# Side-chain changes in a minibinder against a Thorarchaeota DUF3788 protein

The target was a DUF3788 domain-containing protein from Candidatus Thorarchaeota, possibly represented by a single domain. Its binding site consisted mainly of strands and loops, with aromatic and aliphatic side chains lying among acidic and basic ones.

Target sequence: MKLDRLNTERIQLNVEIFVTKGDAEGSNDAPSNNEMMNFLGNRGGKMWKAITKYLSENYEFEPVREKDELDSTIRYRRSGKTLITFYPKKDELTVLIIFGKKEVEKFENSKDEFSPEIVELFENTNQYHDGRWLHIKVPPFEGFEDIRKLLRIKRKPKKGT

Starting binder, a helical protein of 90 residues: MSEEVREVLRRLREIMENTEFEDIREYLREFFEGEDYRRLIRGEGGLEEFYEFLFLILIAAREYDDSEEGRRLIEEIKSAIRIVRRELSQ

Predicted structure:
Amino acid sequence: MKLDRLNTERIQLNVEIFVTKGDAEGSNDAPSNNEMMNFLGNRGGKMWKAITKYLSENYEFEPVREKDELDSTIRYRRSGKTLITFYPKKDELTVLIIFGKKEVEKFENSKDEFSPEIVELFENTNQYHDGRWLHIKVPPFEGFEDIRKLLRIKRKPKKGT
Amino acid sequence: MSEEVREVLRRLREIMENTEFEDIREYLREFFEGEDYRRLIRGEGGLEEFYEFLFLILIAAREYDDSEEGRRLIEEIKSAIRIVRRELSQ
Repeated sequence: MKLDRLNTERIQLNVEIFVTKGDAEGSNDAPSNNEMMNFLGNRGGKMWKAITKYLSENYEFEPVREKDELDSTIRYRRSGKTLITFYPKKDELTVLIIFGKKEVEKFENSKDEFSPEIVELFENTNQYHDGRWLHIKVPPFEGFEDIRKLLRIKRKPKKGT
Repeated sequence: MSEEVREVLRRLREIMENTEFEDIREYLREFFEGEDYRRLIRGEGGLEEFYEFLFLILIAAREYDDSEEGRRLIEEIKSAIRIVRRELSQ
């Protein structure tokens, strides 16, 4: 397989299933910030709160939760397009941002605006049909501003609001 | 390799040949041309890597969840994941 194992999300056989108040009520709504803070731990929870606040203030994407016995994800999507995917685990948050060819070119032209950690991740992610799948684990990653800039490469924020 | 896993591989090859989704086809082609697949059929490991690959396909397939073909693909990949998870748990 030509896939870069270092940059592919690894799915554990015994994934702990995150249960929310909405799950008890049969809702597919995204978890509250309190529920996520309790599950993700301090650093993952802080990152979750920062990203979701930024998303709500700057984009019209809506959370869509997938939960079954296989995995639990939250995708922010609109009109069949996904901006960002979250993989919450006990004491860890993984963020997935997928770049296509245009986003890769934009990133290459603005590399010096990003932390060494993000540049290294990008450089070590194999190109996958002209794109890259950026898996960012928190902890140890703490650079919310890098994530904000990555999101701006993928989609311009909503203007004027 | 169990008969169930062998059947999963047959189903994936059929998907590769028939799917309308170009990226799904290319991911599957790369898998079947790769070393992890060759190790798997030779009984030399590869099952954990196959499990991880199936989640990659699931992630990609979820982008098509607004079409009947995409929803069918998602369910097929979930079924494959369950089979391989059971095999890994033995």

All structures and binding outcomes described here were computed rather than measured. Each candidate was made from the best design available at that point, called the current lead. Target residues are labelled as such, and all other residues belong to the binder.

## 1. I59T + D66E

In the starting design, I59 on helix 4 rested against target Y87 and W133, while the loop residue D66 had no stable contact. The I59T + D66E form was predicted to grip the target more tightly and became the current lead.

T59 kept the contact with target W133 but lost target Y87, and E66 grazed target R77, S79 and G80. The longer acid may have reached this basic region more easily, or position 59 may have suited a polar group. The two effects were not separated.

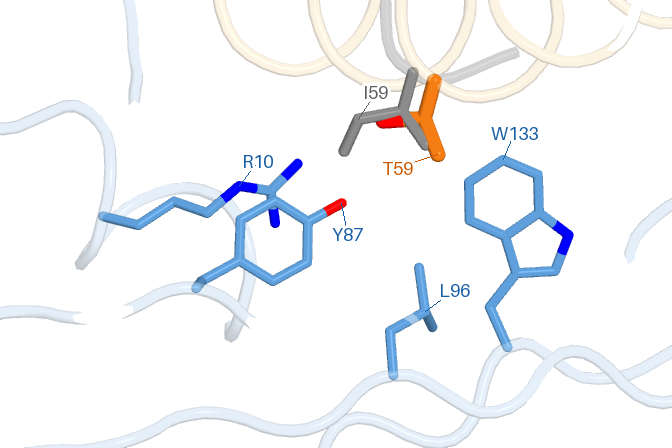
I59T is shown with the old side chain in gray, the new one in orange, and target R10, Y87, L96 and W133 in blue. Here and below, any dashes link polar atoms that lie close in one sampled model; the discussion ignores those that don't recur across predictions.

## 2. F55W + T59E + S79A

On helix 4, F55 lay against target I11 and L70, and T59 against target W133. S79 on helix 5 had no steady partner. The computed binding call for F55W + T59E + S79A was a large gain, and all three changes were carried forward.

E59 formed hydrogen bonds to target Y87 and H135 and packed against target Y87, L96 and W133. W55 covered target L70 and D71, while A79 stayed out of contact. Elsewhere, E30 gained a hydrogen bond to the backbone of target H129, F53 moved from target L3 to target Y128, and R85 lost its bond to the backbone of target E69. Glutamate plausibly satisfied the polar groups of an otherwise hydrophobic patch, although the larger ring at position 55 could also have contributed.

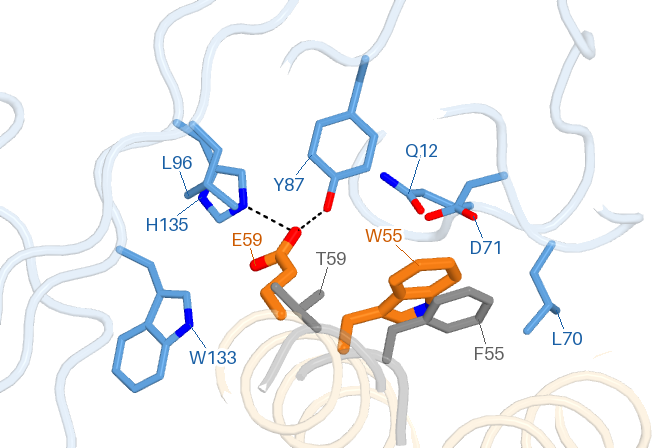
T59E and F55W are shown with target L70, D71, Y87, L96, W133 and H135.

## 3. F31R + F53L + R82P

F31 on helix 2 brushed target Y128, and F53 on helix 4 packed against it. R82 on helix 5 formed a salt bridge with target E69. Set against the current lead, the variant was found to be far inferior in predicted binding.

No reliable complex emerged. Proline probably disturbed helix 5 besides removing the salt bridge, and a charge at position 31 may have upset the binder's own packing.

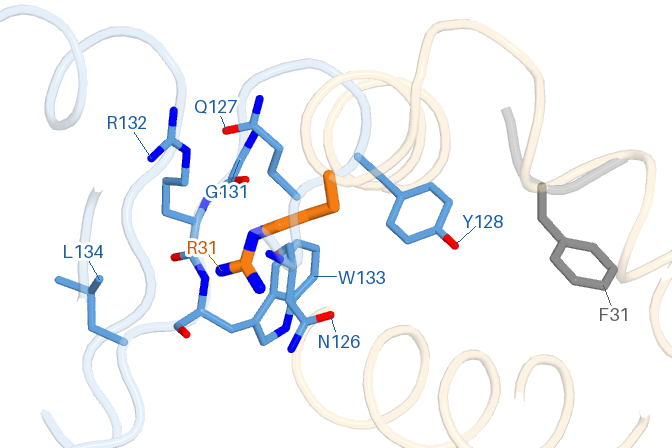
F31R is laid onto the earlier design's pose, near target Y128, R132 and W133.

## 4. Y51F + E59K

Y51 on helix 4 touched target I11, and E59 was hydrogen-bonded to target Y87 and H135. The Y51F + E59K form was expected to grip the target far less tightly.

The binder could not be placed with confidence. Lysine reverses the charge and cannot accept hydrogen bonds, making it a likelier cause than the missing hydroxyl at position 51, though neither change was tested alone.

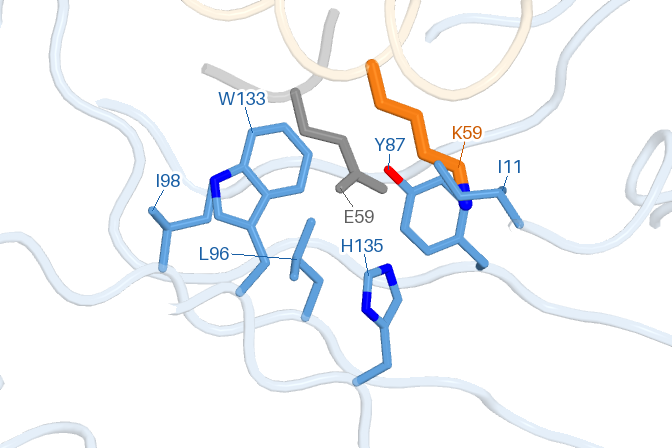
E59K is shown with target Y87, L96, I98, W133 and H135.

## 5. E63L + R85Q

E63 on helix 4 lay along target K81 and hydrogen-bonded to the side chain and backbone of target T82. R85 on helix 5 leaned on target L13. The predicted binding call for E63L + R85Q was a large loss.

The bound arrangement was uncertain. Leucine cannot make the glutamate's hydrogen bonds, which may account for the loss, and the shorter glutamine may have given up some packing.

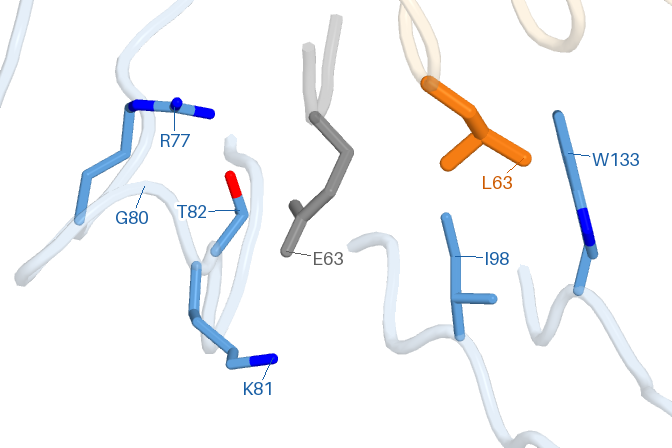
E63L is shown with target R77, G80, K81 and T82.

## 6. E26L + E30I + K78I

On helix 2, E26 touched target H129, while E30 met target Y128 and bonded to the backbone of target H129. K78 on helix 5 paired with target D68 and lay against target L70. Compared with the current lead, the variant's modelled binding was far inferior.

No dependable pose was obtained. Hydrophobic side chains could preserve neither the hydrogen bond nor the salt bridge, and presumably offered too little packing in return.

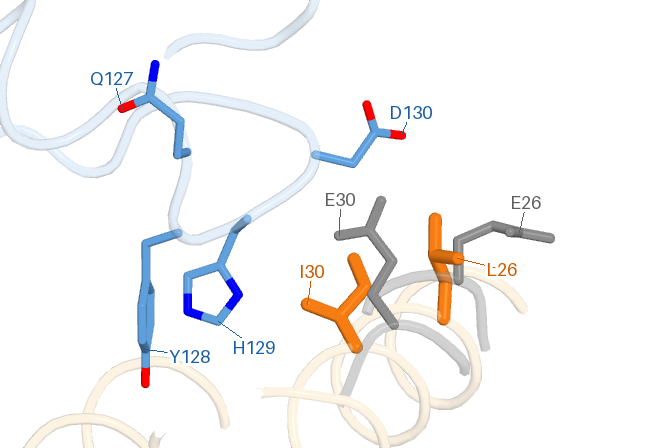
E30I and E26L are shown with target Q127, Y128, H129 and D130.

## 7. E30R + Y51L + L56Y

E30 engaged target Y128 and H129, and Y51 touched target I11. L56 on helix 4 nestled among target N126, Y128 and W133, with a backbone hydrogen bond to the last. This form was predicted to hold the target much less tightly.

R30 gained a salt bridge to target D130 but lacked the backbone bond. Y56 hydrogen-bonded to target H129 while losing the contact with target N126 and the bond to target W133, and L51 fell out of contact. The new polar interactions apparently did not make up for the original fit.

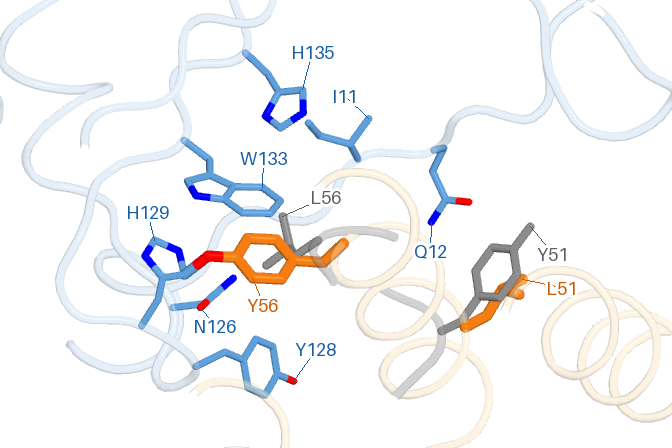
L56Y and Y51L are shown with target I11, N126, Y128, H129 and W133.

## 8. M16A + S89E

M16 on helix 1 had no lasting target contact, and S89 on helix 5 only skimmed target L13. The computed binding call for M16A + S89E was essentially no change, and the current lead was retained.

Neither new residue engaged the target, suggesting that these positions contributed little to the interface.

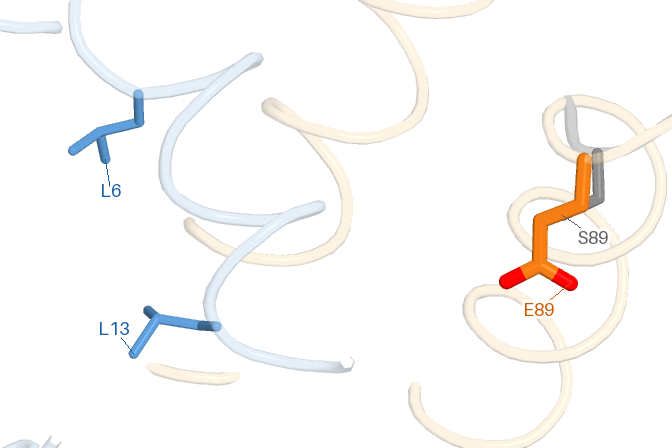
S89E is shown with target L6 and L13.

## 9. E30V + D65W

E30 bonded to the backbone of target H129. The loop residue D65 formed salt bridges with target R75 and R77, although it also lay near the like-charged target E66. Against the current lead, predicted binding proved far inferior.

The complex could not be modelled reliably. Tryptophan removed a possible repulsion but also the charge that matched the arginines, probably a poor exchange. Valine, a weak helix former with no polar group, may have added to the cost.

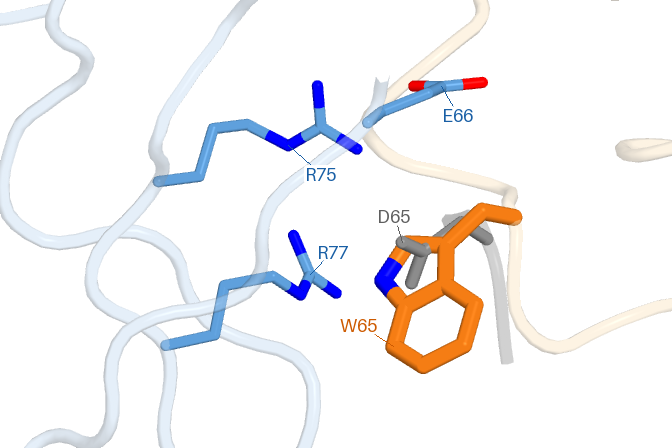
D65W is shown with target E66, R75 and R77.

## 10. L47R + L88F

L47 on helix 4 made no steady target contact, whereas L88 on helix 5 packed against target I11. The L47R + L88F form was computed to grip the target far less tightly.

Neither replacement held a contact, and the binder shifted. E30 and L56 lost their hydrogen bonds to target H129 and W133, respectively, although R62 gained a salt bridge to target E66. Added charge or bulk may have altered how the helices sat together.

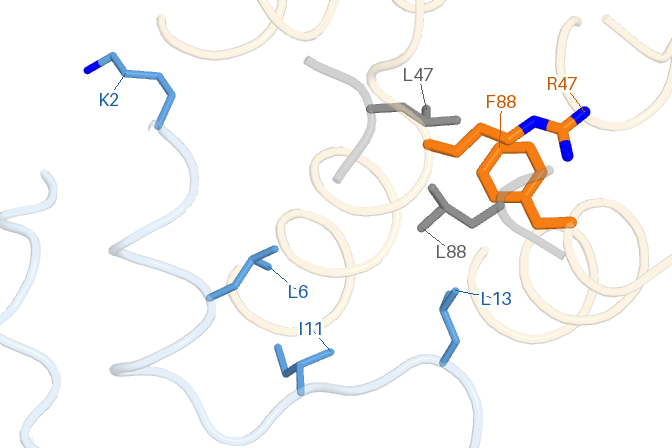
L88F and L47R are shown with target K2, L6, I11 and L13.

## 11. F31M + R85F

F31 made only glancing contact with target Y128, and R85 rested on target L13. The modelled binding call for F31M + R85F was a large loss.

No trustworthy pose resulted, and the modest original contacts did not explain so large an effect. One possibility was that F31 supported the binder's fold.

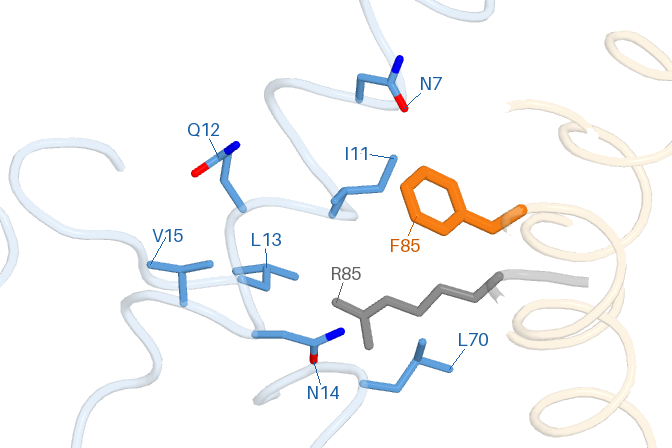
R85F is shown with target I11, L13, V15 and L70.

## 12. D65N + E66Y + E87D

D65 bridged target R75 and R77, and binder E66 hydrogen-bonded to the backbone of target G80. E87 on helix 5 had no stable partner. Set beside the current lead, the variant was far inferior in computed binding.

Its placement on the target was unresolved. Neutralizing both loop acids probably weakened the attraction to the arginines, since asparagine resembles aspartate in shape but cannot form a salt bridge.

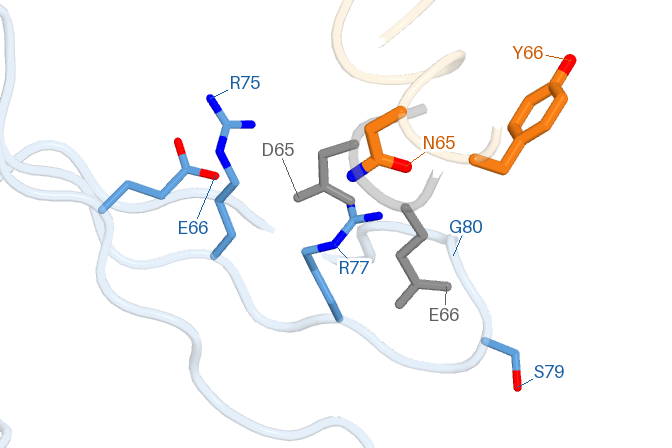
D65N and E66Y are shown with target E66, R75, R77, S79 and G80.

## 13. E48D + R85F

E48 on helix 4 lay against target I11, and R85 against target L13. The E48D + R85F form was predicted to grip the target less tightly.

The shorter D48 lost contact, and F85 settled on target I11 instead of target L13. The ring seemingly failed to compensate for the packing given up. The milder loss than in candidate 11 also hinted that F31M had been costly there.

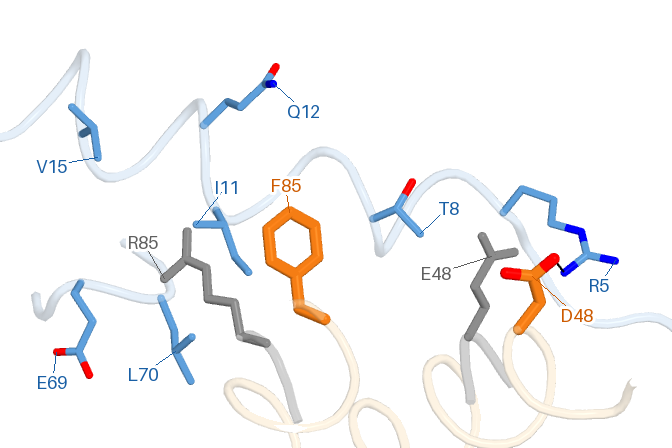
R85F and E48D are shown with target I11, Q12, V15 and L70.

## 14. W55F + E63Y

W55 covered target L70 and D71, while E63 touched target K81 and bonded to target T82. The predicted binding call for W55F + E63Y was a large loss.

No convincing complex was found. Earlier designs had docked with F55, so suspicion fell more on the bulky, uncharged Y63, consistent with candidate 5. A cost from reverting position 55 remained possible.

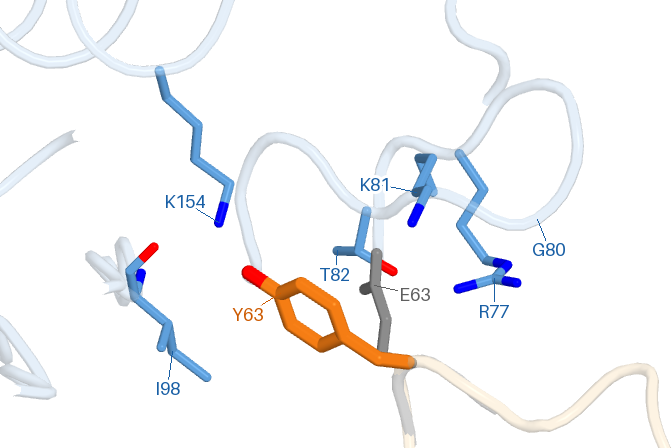
E63Y is laid onto the earlier design's pose, near target R77, G80, K81 and T82.

## 15. E30Q + F53Y + I81L

E30 and F53 both met target Y128, with E30 also bonding to target H129. I81 on helix 5 packed against target L70. Relative to the current lead, the variant's expected binding was inferior.

Q30 retained only faint contact, and L56 lost its hydrogen bond to target W133. Y53 added a contact with target L3, and L81 stayed on target L70. A looser hold around target Y128 and H129 was a plausible cause, despite new interactions of R62 and R85 with target E66 and E69, respectively.

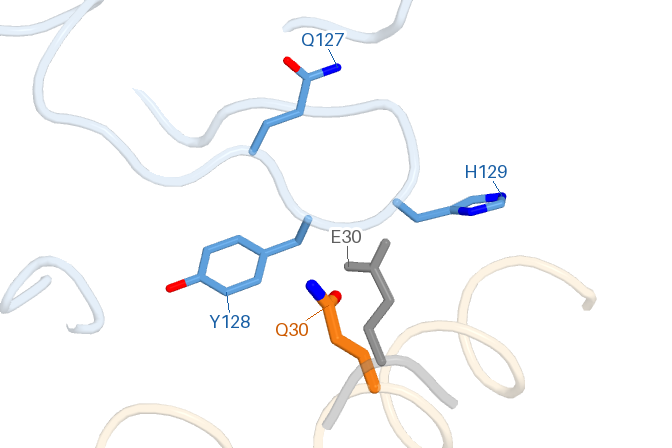
E30Q is shown with target Q127, Y128 and H129.

## 16. L47N + E52D + R85F

Neither L47 nor E52 on helix 4 steadily touched the target in the current lead, while R85 contacted target L13. This form was modelled as gripping the target less tightly.

D52 picked up target L3, N47 remained out of contact, and F85 again moved to target I11. The resemblance to candidate 13 suggested that R85F was unfavorable, although it was never tested alone.

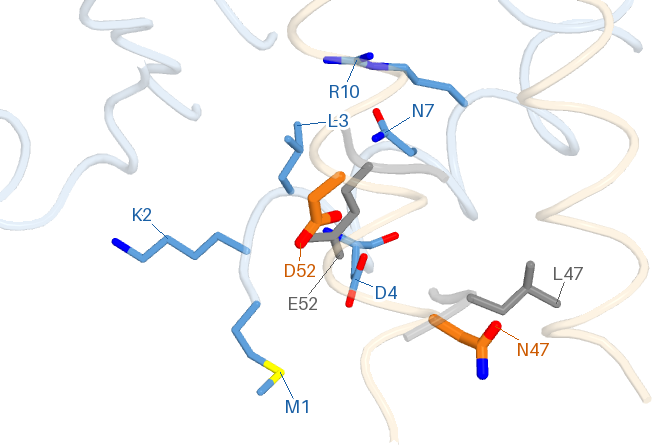
E52D and L47N are shown with target K2, L3, N7 and R10.

## 17. E26D + E30D + E87Y

E26 touched target H129, E30 engaged target Y128 and the backbone of target H129, and E87 had no steady contact. The computed binding call was about no change, so these changes were not carried forward.

Both aspartates preserved the earlier contacts, including the backbone hydrogen bond, and Y87 stayed clear of the target. Acidic character therefore seemed to matter more than length at position 30, where candidates bearing isoleucine, arginine, valine or glutamine had all fared worse, albeit alongside other changes.

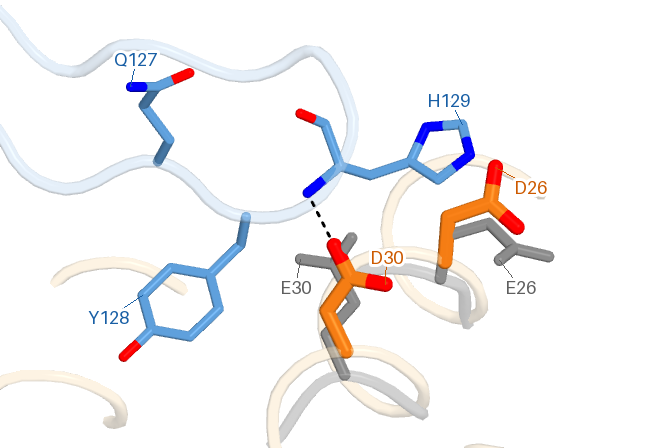
E30D and E26D are shown with target Q127, Y128 and H129.

## 18. R62E + E66Q

R62 on helix 4 formed a salt bridge with target D71. It also lay against target R75, despite their like charges, and made a backbone hydrogen bond to it. Binder E66 bonded to the backbone of target G80. Set against the current lead, the variant was far inferior in predicted binding.

The binder adopted a different pose, with E62 pairing with target R77 and touching target G80, and Q66 out of contact. Charge reversal probably broke the link to target D71 and favored another partner.

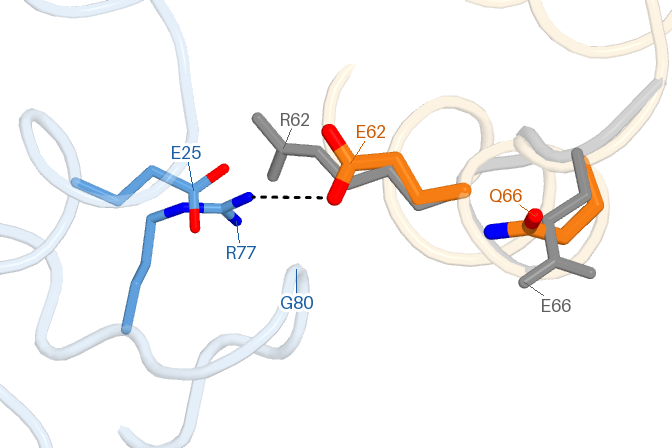
R62E and E66Q are shown with target E25, R77 and G80, with the old binder laid onto the new pose.

## Final design and target preferences

The best design overall was candidate 2, which differed from the start by F55W + I59E + D66E + S79A. Its predicted binding was far better than the starting design's, and its interface was modelled with confidence.

Final sequence: MSEEVREVLRRLREIMENTEFEDIREYLREFFEGEDYRRLIRGEGGLEEFYEFLWLILEAAREYDESEEGRRLIEEIKAAIRIVRRELSQ

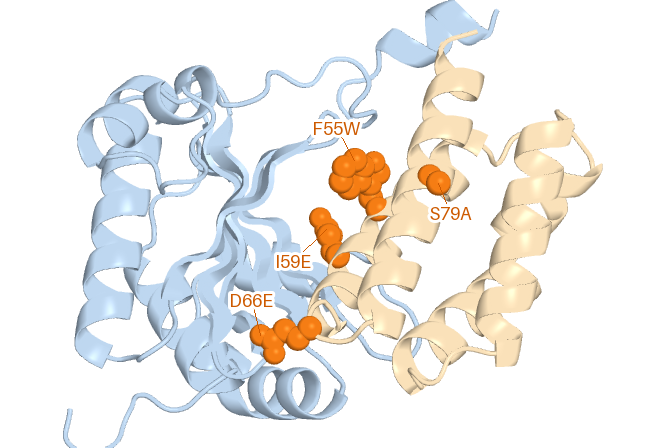
The final complex is shown with the target in pale blue, the binder in pale orange, and side chains that differ from the start as orange spheres.

The predictions favored an interface centered on helix 4, although every candidate combined changes and single-position preferences remained inferences. The preferred helix offered glutamate at 59 to target Y87 and H135, tryptophan at 55 to target L70 and D71, and leucine at 56 to target Y128 and W133.

Around this center, the predictions favored matched charges and hydrogen bonds. Acids at 63, 65 and 66 served target T82, the target R75 and R77 pair, and target G80, respectively. Basic residues at 62, 78 and 82 met target D71, D68 and E69 in turn. Either acid was tolerated at 26 and 30, while E48, Y51, R85 and L88 supplied packing around target I11 and L13.

The predictions disfavored candidates that reversed interface charges, replaced hydrogen-bonding acids with hydrophobic or neutral residues, or put proline in helix 5. Changes at F31 and L47 also accompanied predicted losses, so slight or absent target contact did not guarantee that a position was free to vary.